A phenylalanine on a helix of the target, a transcriptional regulator, sat at the centre of the binding site, with several arginines around it. The binder was a helical miniprotein of 93 residues.

Target sequence: MPDDLFKALADPTRRTILDELTEQSGQTLFEICARLSMKHRLGISRQAVSQHLAVLEAAGLVETRREGRYKFHDLNTAPLRQITERWPTHDTPEPEERTP

Starting binder: SKEAKELFLFALREAKEVAREYEEKAAAGEDGSNPDEEANLLFEIKKAASGFAGDESMRKLIRLIDEKGAEHPIKVIEAAAKVMRKFKDKHLN

Structure prediction before any mutation:
């Protein structure tokens, strides 16, 4: 499970897909393909994008839902909490001015 | 608009590719159907055609998708590719 998350995040195309779903959740496979081709100039096949989405879904970062006969892909960032739970962070304050 | 033209050309290309893949698998004796891909492509074709709904052939295509797309998705995708190709050649160069 944690290995699935890290593998899912390692690929730059999958990170681009996540960026697009962050901008607009609820996209079909072909909407995602259109954005990757037109906006990001990626020459990636529909089949390869489908495989990327399956990897993201297995990691829990993408969930699917149906509206009528159409399948939409939604972003789910909940699994990313595993990272900060495993390696806790502190709140990141604005950079402090250093004064004597 | 430029974005509507780009989406239309993308949807046309994918409609031709899906139809070709289906026929290749059928010729090899395999089941070429992929209901999720077919439904999602028809959604995208409808969206692309809606950008040119002032044209009668695009309005007819949208109606065909709504009326027959669920029952006969491959036949509708094949018809869409033909109609969209004609529209492209006439209006989009």
């Amino acid at each position: 499970m944690p290995d699935d998350l890290f593998k899912a995040l390692a690929d730059p195309t999958r990170r681009t897909i996540l960026d697009e779903l962050t901008e607009q959740s609820g996209q079909t496979l072909f909407e995602i393909c259109a954005r990757l081709s037109m906006k990001h100039r990626l020459g990636i096949s529909r089949q390869a994008v489908s495989q990327h989405l399956a990897v993201l879904e297995a990691a829990g970062l993408v969930e699917t839902r149906r509206e009528g006969r159409y399948k939409f892909h939604d972003l789910n960032t909940a699994p990313l909490r595993q990272i900060t739970e495993r390696w806790p962070t502190h709140d990141t304050p604005e950079p402090e001015e250093r004064t004597p | 608009s430029k974005e509507a033209k780009e989406l239309f050309l993308f949807a046309l290309r994918e409609a031709k590719e899906v139809a070709r893949e289906y026929e290749e698998k059928a010729a090899a004796g395999e089941d070429g159907s992929n209901p999720d891909e077919e439904a999602n492509l028809l959604f995208e074709i409808k969206k692309a055609a809606s950008g040119f709904a002032g044209d009668e052939s695009m309005r007819k295509l949208i109606r065909l998708i709504d009326e027959k797309g669920a029952e006969h998705p491959i036949k509708v995708i094949e018809a869409a590719a033909k109609v969209m190709r004609k529209f492209k050649d006439k209006h989009l160069n």

Every structure and effect on binding described here came from a prediction model, so each is a plausible guess rather than a measurement.

At the start, binder E14, N40, L41 and E44 surrounded that phenylalanine, target F30, while acidic binder residues paired with target R46, R66 and K71. Each round altered the working design, the best so far, and its substitutions were kept only if the prediction improved.

## Round 1: F10I+E37L

Binder F10 lay against target C33, A34 and S37, and binder E37 formed a salt bridge with target R46. The variant was predicted to bind more weakly. It could not be placed reliably, perhaps because both an aromatic contact and a charge pair had gone.

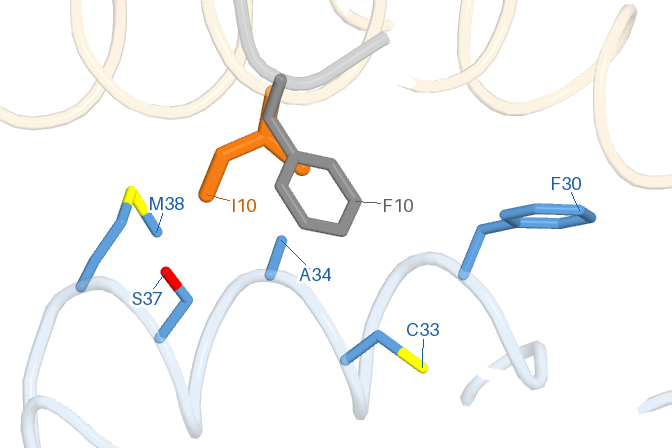
F10I near target C33, A34 and S37, with the old side chain gray, the new one orange and target residues blue. The close-ups each come from a single predicted structure, whose polar contacts are dashed; only those that persist from model to model count as bonds in the text.

## Round 2: N40E+F43L

On binder helix 2, N40 touched target T28 and F30 and hydrogen-bonded to the K71 backbone, while F43 met target T28, Y70 and F72. The modelled interface improved greatly, and both substitutions were kept.

E40 added a hydrogen bond to the backbone of target L29, and L43 retained only target Y70. Binder E6 and L7 also reached target M38. A longer side chain at 40 beside a smaller one at 43 may have seated the binder better, though neither was tested alone.

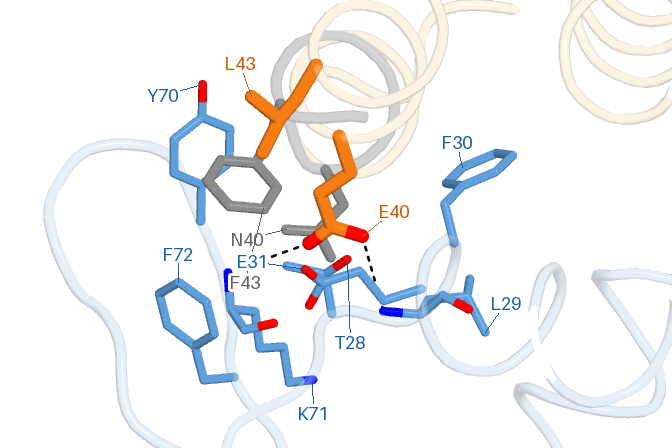
N40E+F43L among target T28, L29, F30, Y70 and K71.

## Round 3: F10W+E40M

These substitutions replaced the binder's ring on target C33, A34 and S37 and its backbone-bonding glutamate. Predicted binding was essentially unchanged, and the working design stayed. W10 spread to target F30 and M38, while M40 rested on target T28, Y70 and K71 without hydrogen bonds. Extra nonpolar contact may have offset the lost bonds.

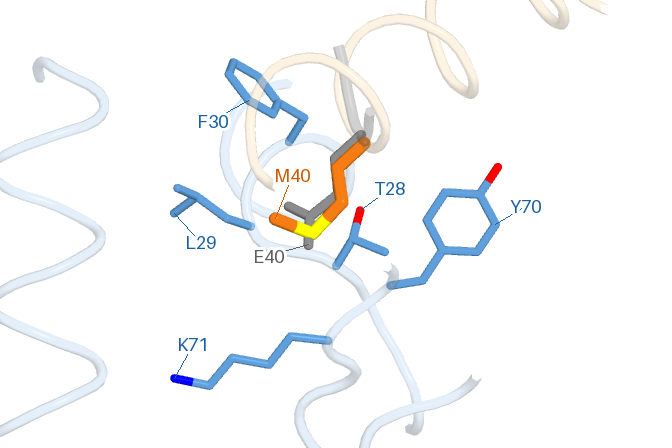
E40M beside target T28, Y70 and K71.

## Round 4: E40Q+A70Q

Binder E40 bonded to the backbone of target L29 and K71, and binder A70 grazed target R69. The predicted effect was strongly negative. Q40 kept only the L29 bond, and helix 1 lost polar links to target S37, R41 and Q47. Since methionine had been tolerated without either backbone bond, the missing K71 bond seemed an insufficient explanation.

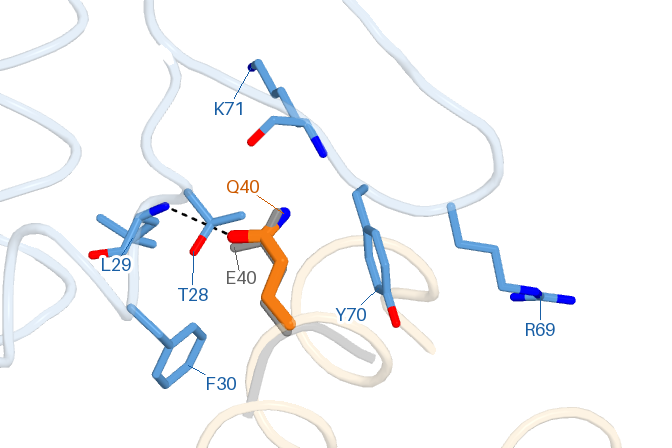
E40Q near target L29, F30 and K71.

## Round 5: F10N+E21I

On binder helix 1, F10 covered the patch around target A34, and E21 engaged target R46 and Q47. Replacing them was expected to reduce affinity sharply. No dependable complex emerged, plausibly because asparagine offered little nonpolar surface and isoleucine could make neither polar contact.

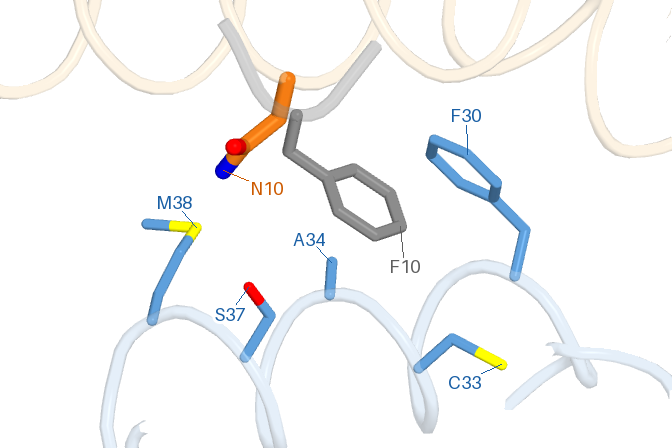
F10N facing target C33, A34 and S37.

## Round 6: D36E+E40D+L41R+L43F

Binder D36 paired with target R66, E40 and L41 flanked target F30, and L43 touched target Y70. The modelled interface deteriorated.

The binder shifted, losing the R66 salt bridge, and D40 made only a backbone hydrogen bond with target Y70. The new arginine lay near target R46, so repulsion may have contributed, along with aspartate's shorter reach.

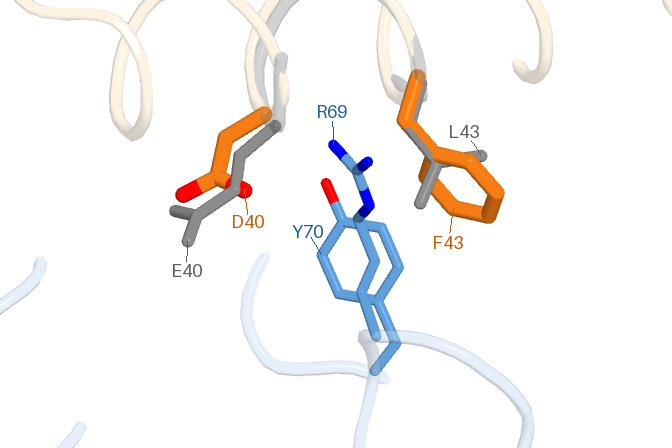
E40D+L43F near target R69 and Y70, with the old binder laid onto the new pose.

## Round 7: R13L+E37P+E40H+E44K

Binder R13 hydrogen-bonded to target S37, and all three glutamates bordered target F30. This set was predicted to impair binding severely, and it gave no trustworthy pose. Proline may have disturbed helix 2 while removing a salt bridge to target R46.

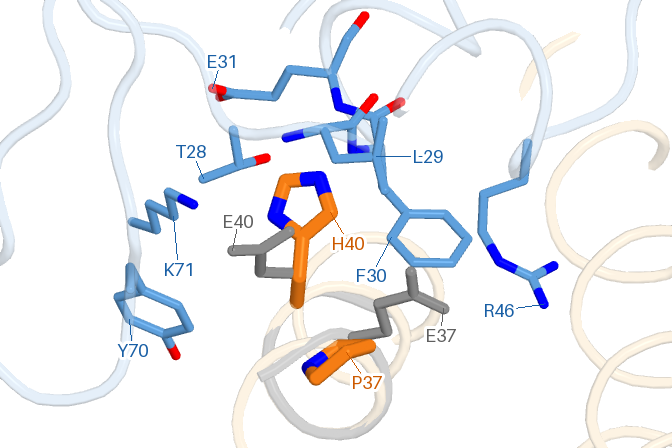
E37P+E40H near target F30 and R46, with the variant laid onto the earlier pose.

## Round 8: F10A+E40Y

Binder F10 rested on the target helix, and E40 reached the target backbone. The variant was predicted to bind far more weakly. Its placement was uncertain, but alanine probably left a gap, and tyrosine may have been too bulky.

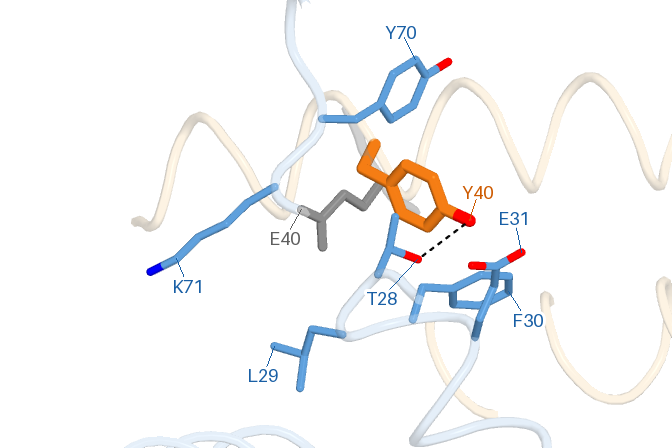
E40Y beside target T28, F30 and Y70.

## Round 9: E6F+A39W

Binder E6 touched target M38 and paired with target R41, while A39 brushed target R69 and Y70. A large loss of affinity was expected. With no reliable structure, a lost salt bridge and crowding by tryptophan remained only possibilities.

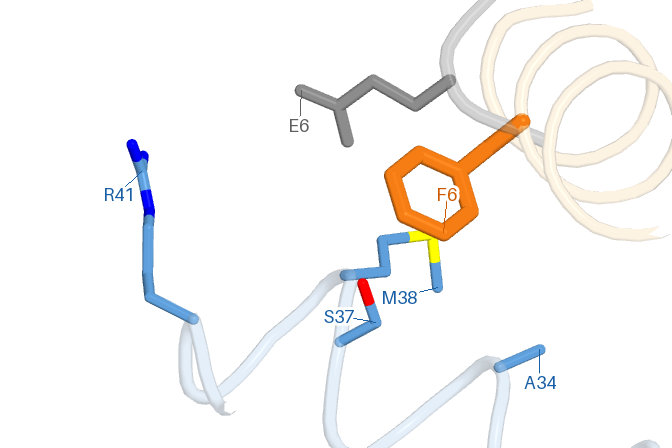
E6F near target M38 and R41.

## Round 10: E3D+E17Q+D36R+E40F

Binder E3 and E17 lightly touched target M38 and R46 respectively, D36 paired with target R66, and E40 held the target backbone. The predicted effect was heavily negative, with no settled pose. Reversing the charge opposite R66 was one plausible cause.

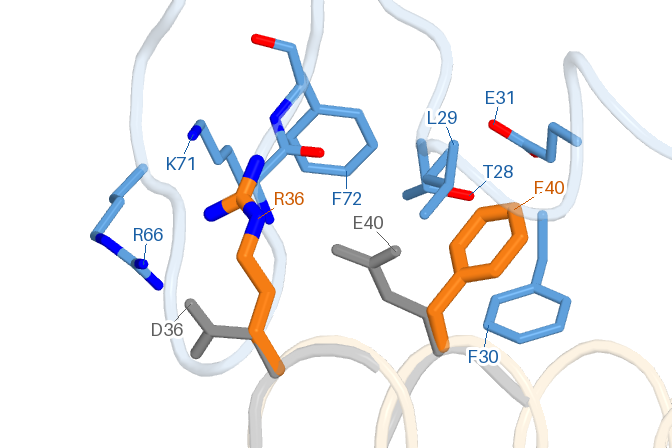
D36R+E40F near target F30, R66 and K71, with the variant laid onto the earlier pose.

## Round 11: F8Y+L43F+E44I+R85Q

Binder L43 met target Y70, and E44 lay on target F30 near E31, whereas F8 and R85 had no lasting target contact. The modelled interface deteriorated markedly. I44 touched F30 and E31, but F43 only skimmed E31 and Y70. Phenylalanine may have fitted worse than leucine, though the contacts hardly explained so large a loss.

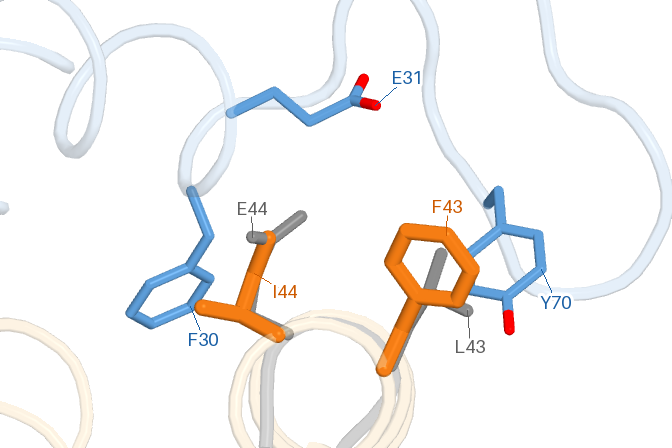
L43F+E44I beside target F30, E31 and Y70.

## Round 12: E6V+A39D

Binder E6 engaged target M38 and R41, and A39 sat at the edge of target R69 and Y70. The pair was predicted to impair binding greatly. No convincing complex formed. As in round 9, the cause could have been losing the glutamate, replacing the small, helix-favoring alanine, or both.

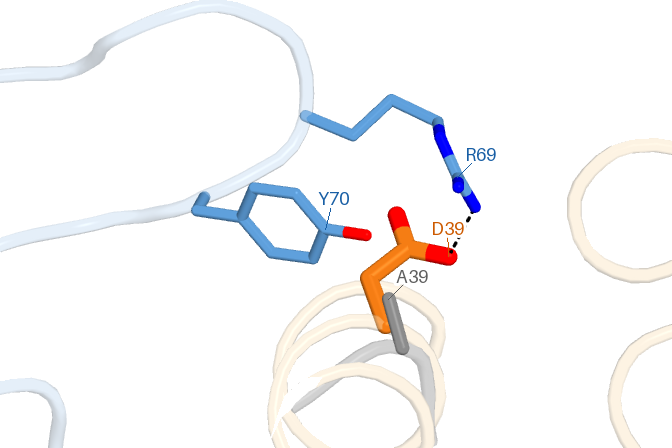
A39D near target R69 and Y70.

## Round 13: P35L+E56L

Neither P35, early in binder helix 2, nor E56, in helix 3, had steady contact with the target. The variant was predicted to bind more tightly and became the working design.

L35 now leaned on target R69, and binder E40 gained contact with target Y70. Arginine has a nonpolar stem that leucine can cover, which may explain the gain, although E56L could have contributed.

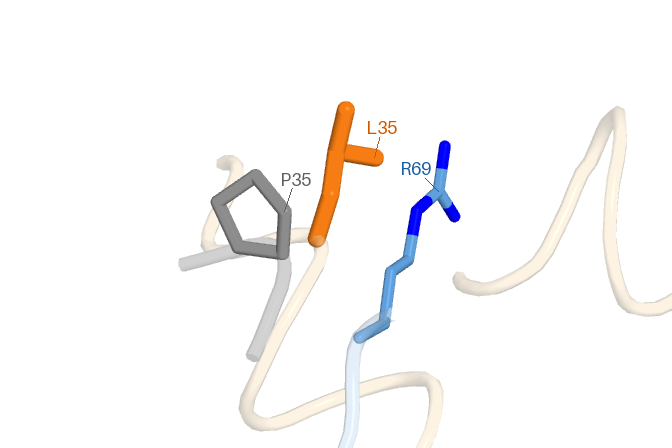
P35L beside target R69.

## Round 14: E38L+E44F

Binder E38 made no steady target contact, while E44 touched target F30 close to the like-charged E31. The predicted effect was negative. F44 covered target F30, E31 and A34, but binder R13 and E21 lost hydrogen bonds to target S37 and Q47. Those losses, or E38L itself, may have outweighed the new packing.

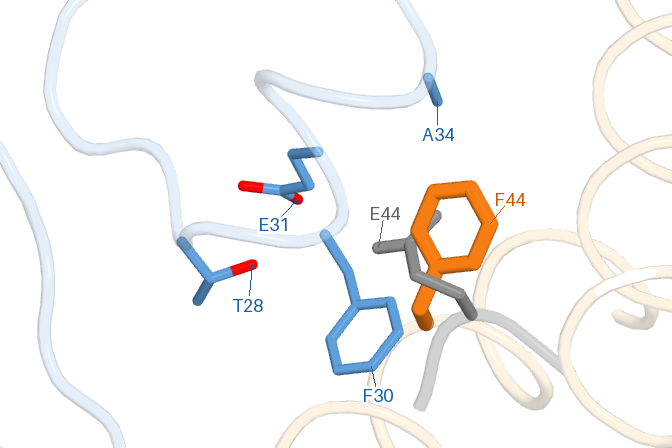
E44F among target F30, E31 and A34.

## Round 15: E14Q+A26V+E44F+K60E

Binder E14 touched target F30 and paired with target R46, and E44 still lay near target E31. A26 and K60 had no regular target partner. The modelled interface improved, and all four substitutions were carried forward.

F44 made the same contacts as in round 14, and Q14 stayed on F30 without the salt bridge. The ring plausibly replaced repulsion with packing, but the opposite outcomes suggested that the accompanying substitutions mattered.

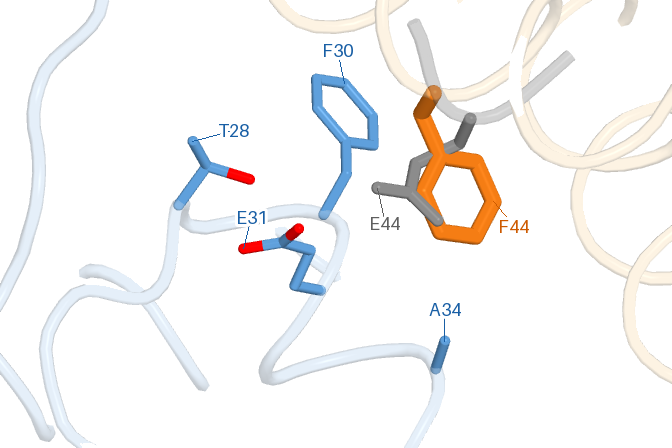
E44F near target T28, F30, E31 and A34.

## Round 16: F10M+F44A

Binder F10 and F44 both lay on the target helix, sharing A34. Exchanging them was expected to reduce affinity substantially. The binder found no reliable position, probably because a flexible chain and a methyl group could not replace two broad rings.

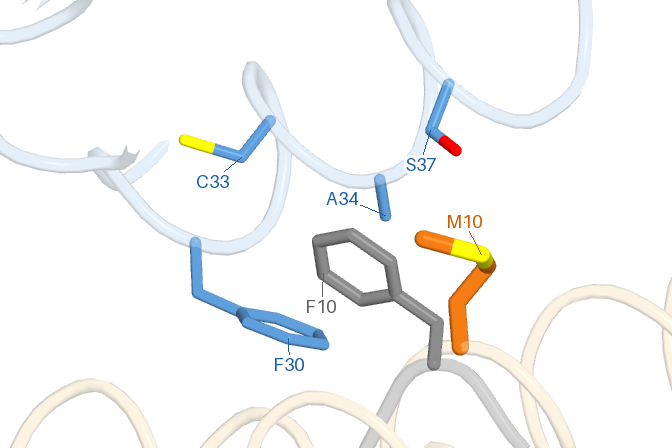
F10M facing target C33, A34 and S37.

## Round 17: L9K+E23D+A81V+K88V

None of these residues, on binder helices 1 and 4, consistently touched the target. The predicted effect was positive, and the set entered the working design. The new side chains made no steady target contacts either, so the interface did not explain the gain. An effect on the binder's own fold was possible.

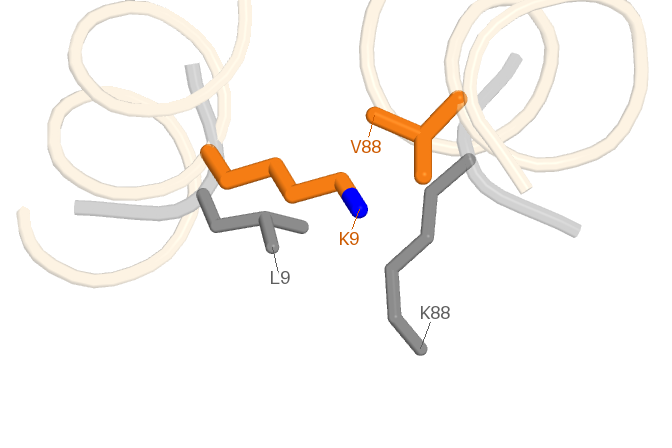
L9K+K88V, with no target residue close enough to be drawn.

## Round 18: E3I+D36Y+A39M+K47Q

Binder D36 and K47 formed salt bridges with target R66 and E31 respectively, A39 touched target R69, and E3 grazed target M38. The variant was predicted to bind much more weakly. Y36 and M39 both lay against R69, while binder L35 lost that contact. The new packing apparently could not make up for the lost charge pairs.

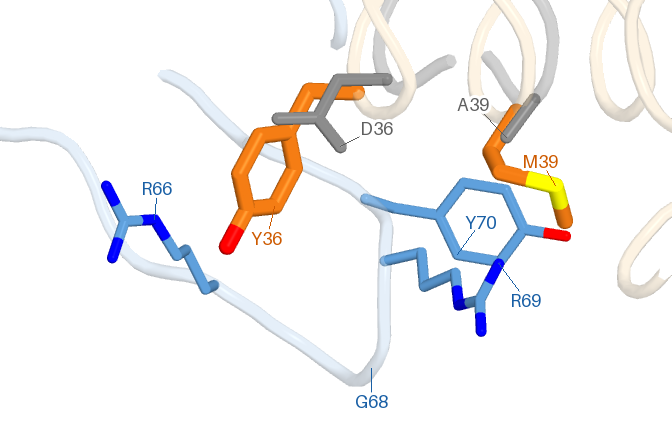
D36Y+A39M beside target R66 and R69.

## Round 19: Q14E+F44Y

Binder Q14 touched target F30, and F44 covered target F30, E31 and A34. The modelled interface deteriorated sharply.

Y44 kept those contacts, and E14 regained its salt bridge to target R46 as binder E17 lost its own. The hydroxyl may have been hard to accommodate. Alternatively, E14 may have suited a ring at 44 poorly, which would also fit round 14.

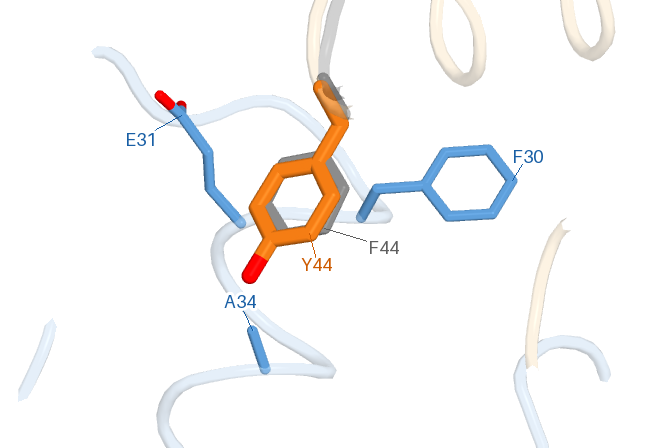
F44Y near target F30, E31 and A34.

## What the predictions favored

The best design came from round 17 and was predicted to bind far more tightly than the start. It carried L9K+E14Q+E23D+A26V+P35L+N40E+F43L+E44F+E56L+K60E+A81V+K88V.

Final binder: SKEAKELFKFALRQAKEVAREYDEKVAAGEDGSNLDEEAELLLFIKKAASGFAGDLSMRELIRLIDEKGAEHPIKVIEAAVKVMRKFVDKHLN

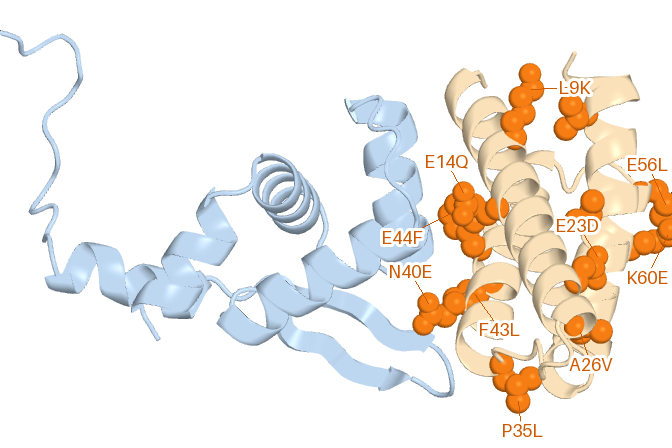
The final complex, with the target pale blue, the binder pale orange and side chains that differ from the start as orange spheres.

Because substitutions always came in groups, preferences at single positions remained inferences. The predictions favored enclosing target F30 with binder Q14, E37, E40, L41 and F44, and covering target C33 and A34 with an aromatic ring at binder position 10. Phenylalanine at 44 was favored only in the set that included E14Q. At 40, glutamate reached the target backbone, with methionine tolerated alongside W10. Leucines at 35 and 43 suited target R69 and Y70.

Around this centre, the predictions favored complementary charges: binder E17, E21 and E37 for target R46, D36 for target R66, and K47 for target E31. They disfavored sets that removed the ring at 10, replaced E6 or A39, put a ring at 40 or 43, or gave up the charge pairs at 21, 36, 37 or 47.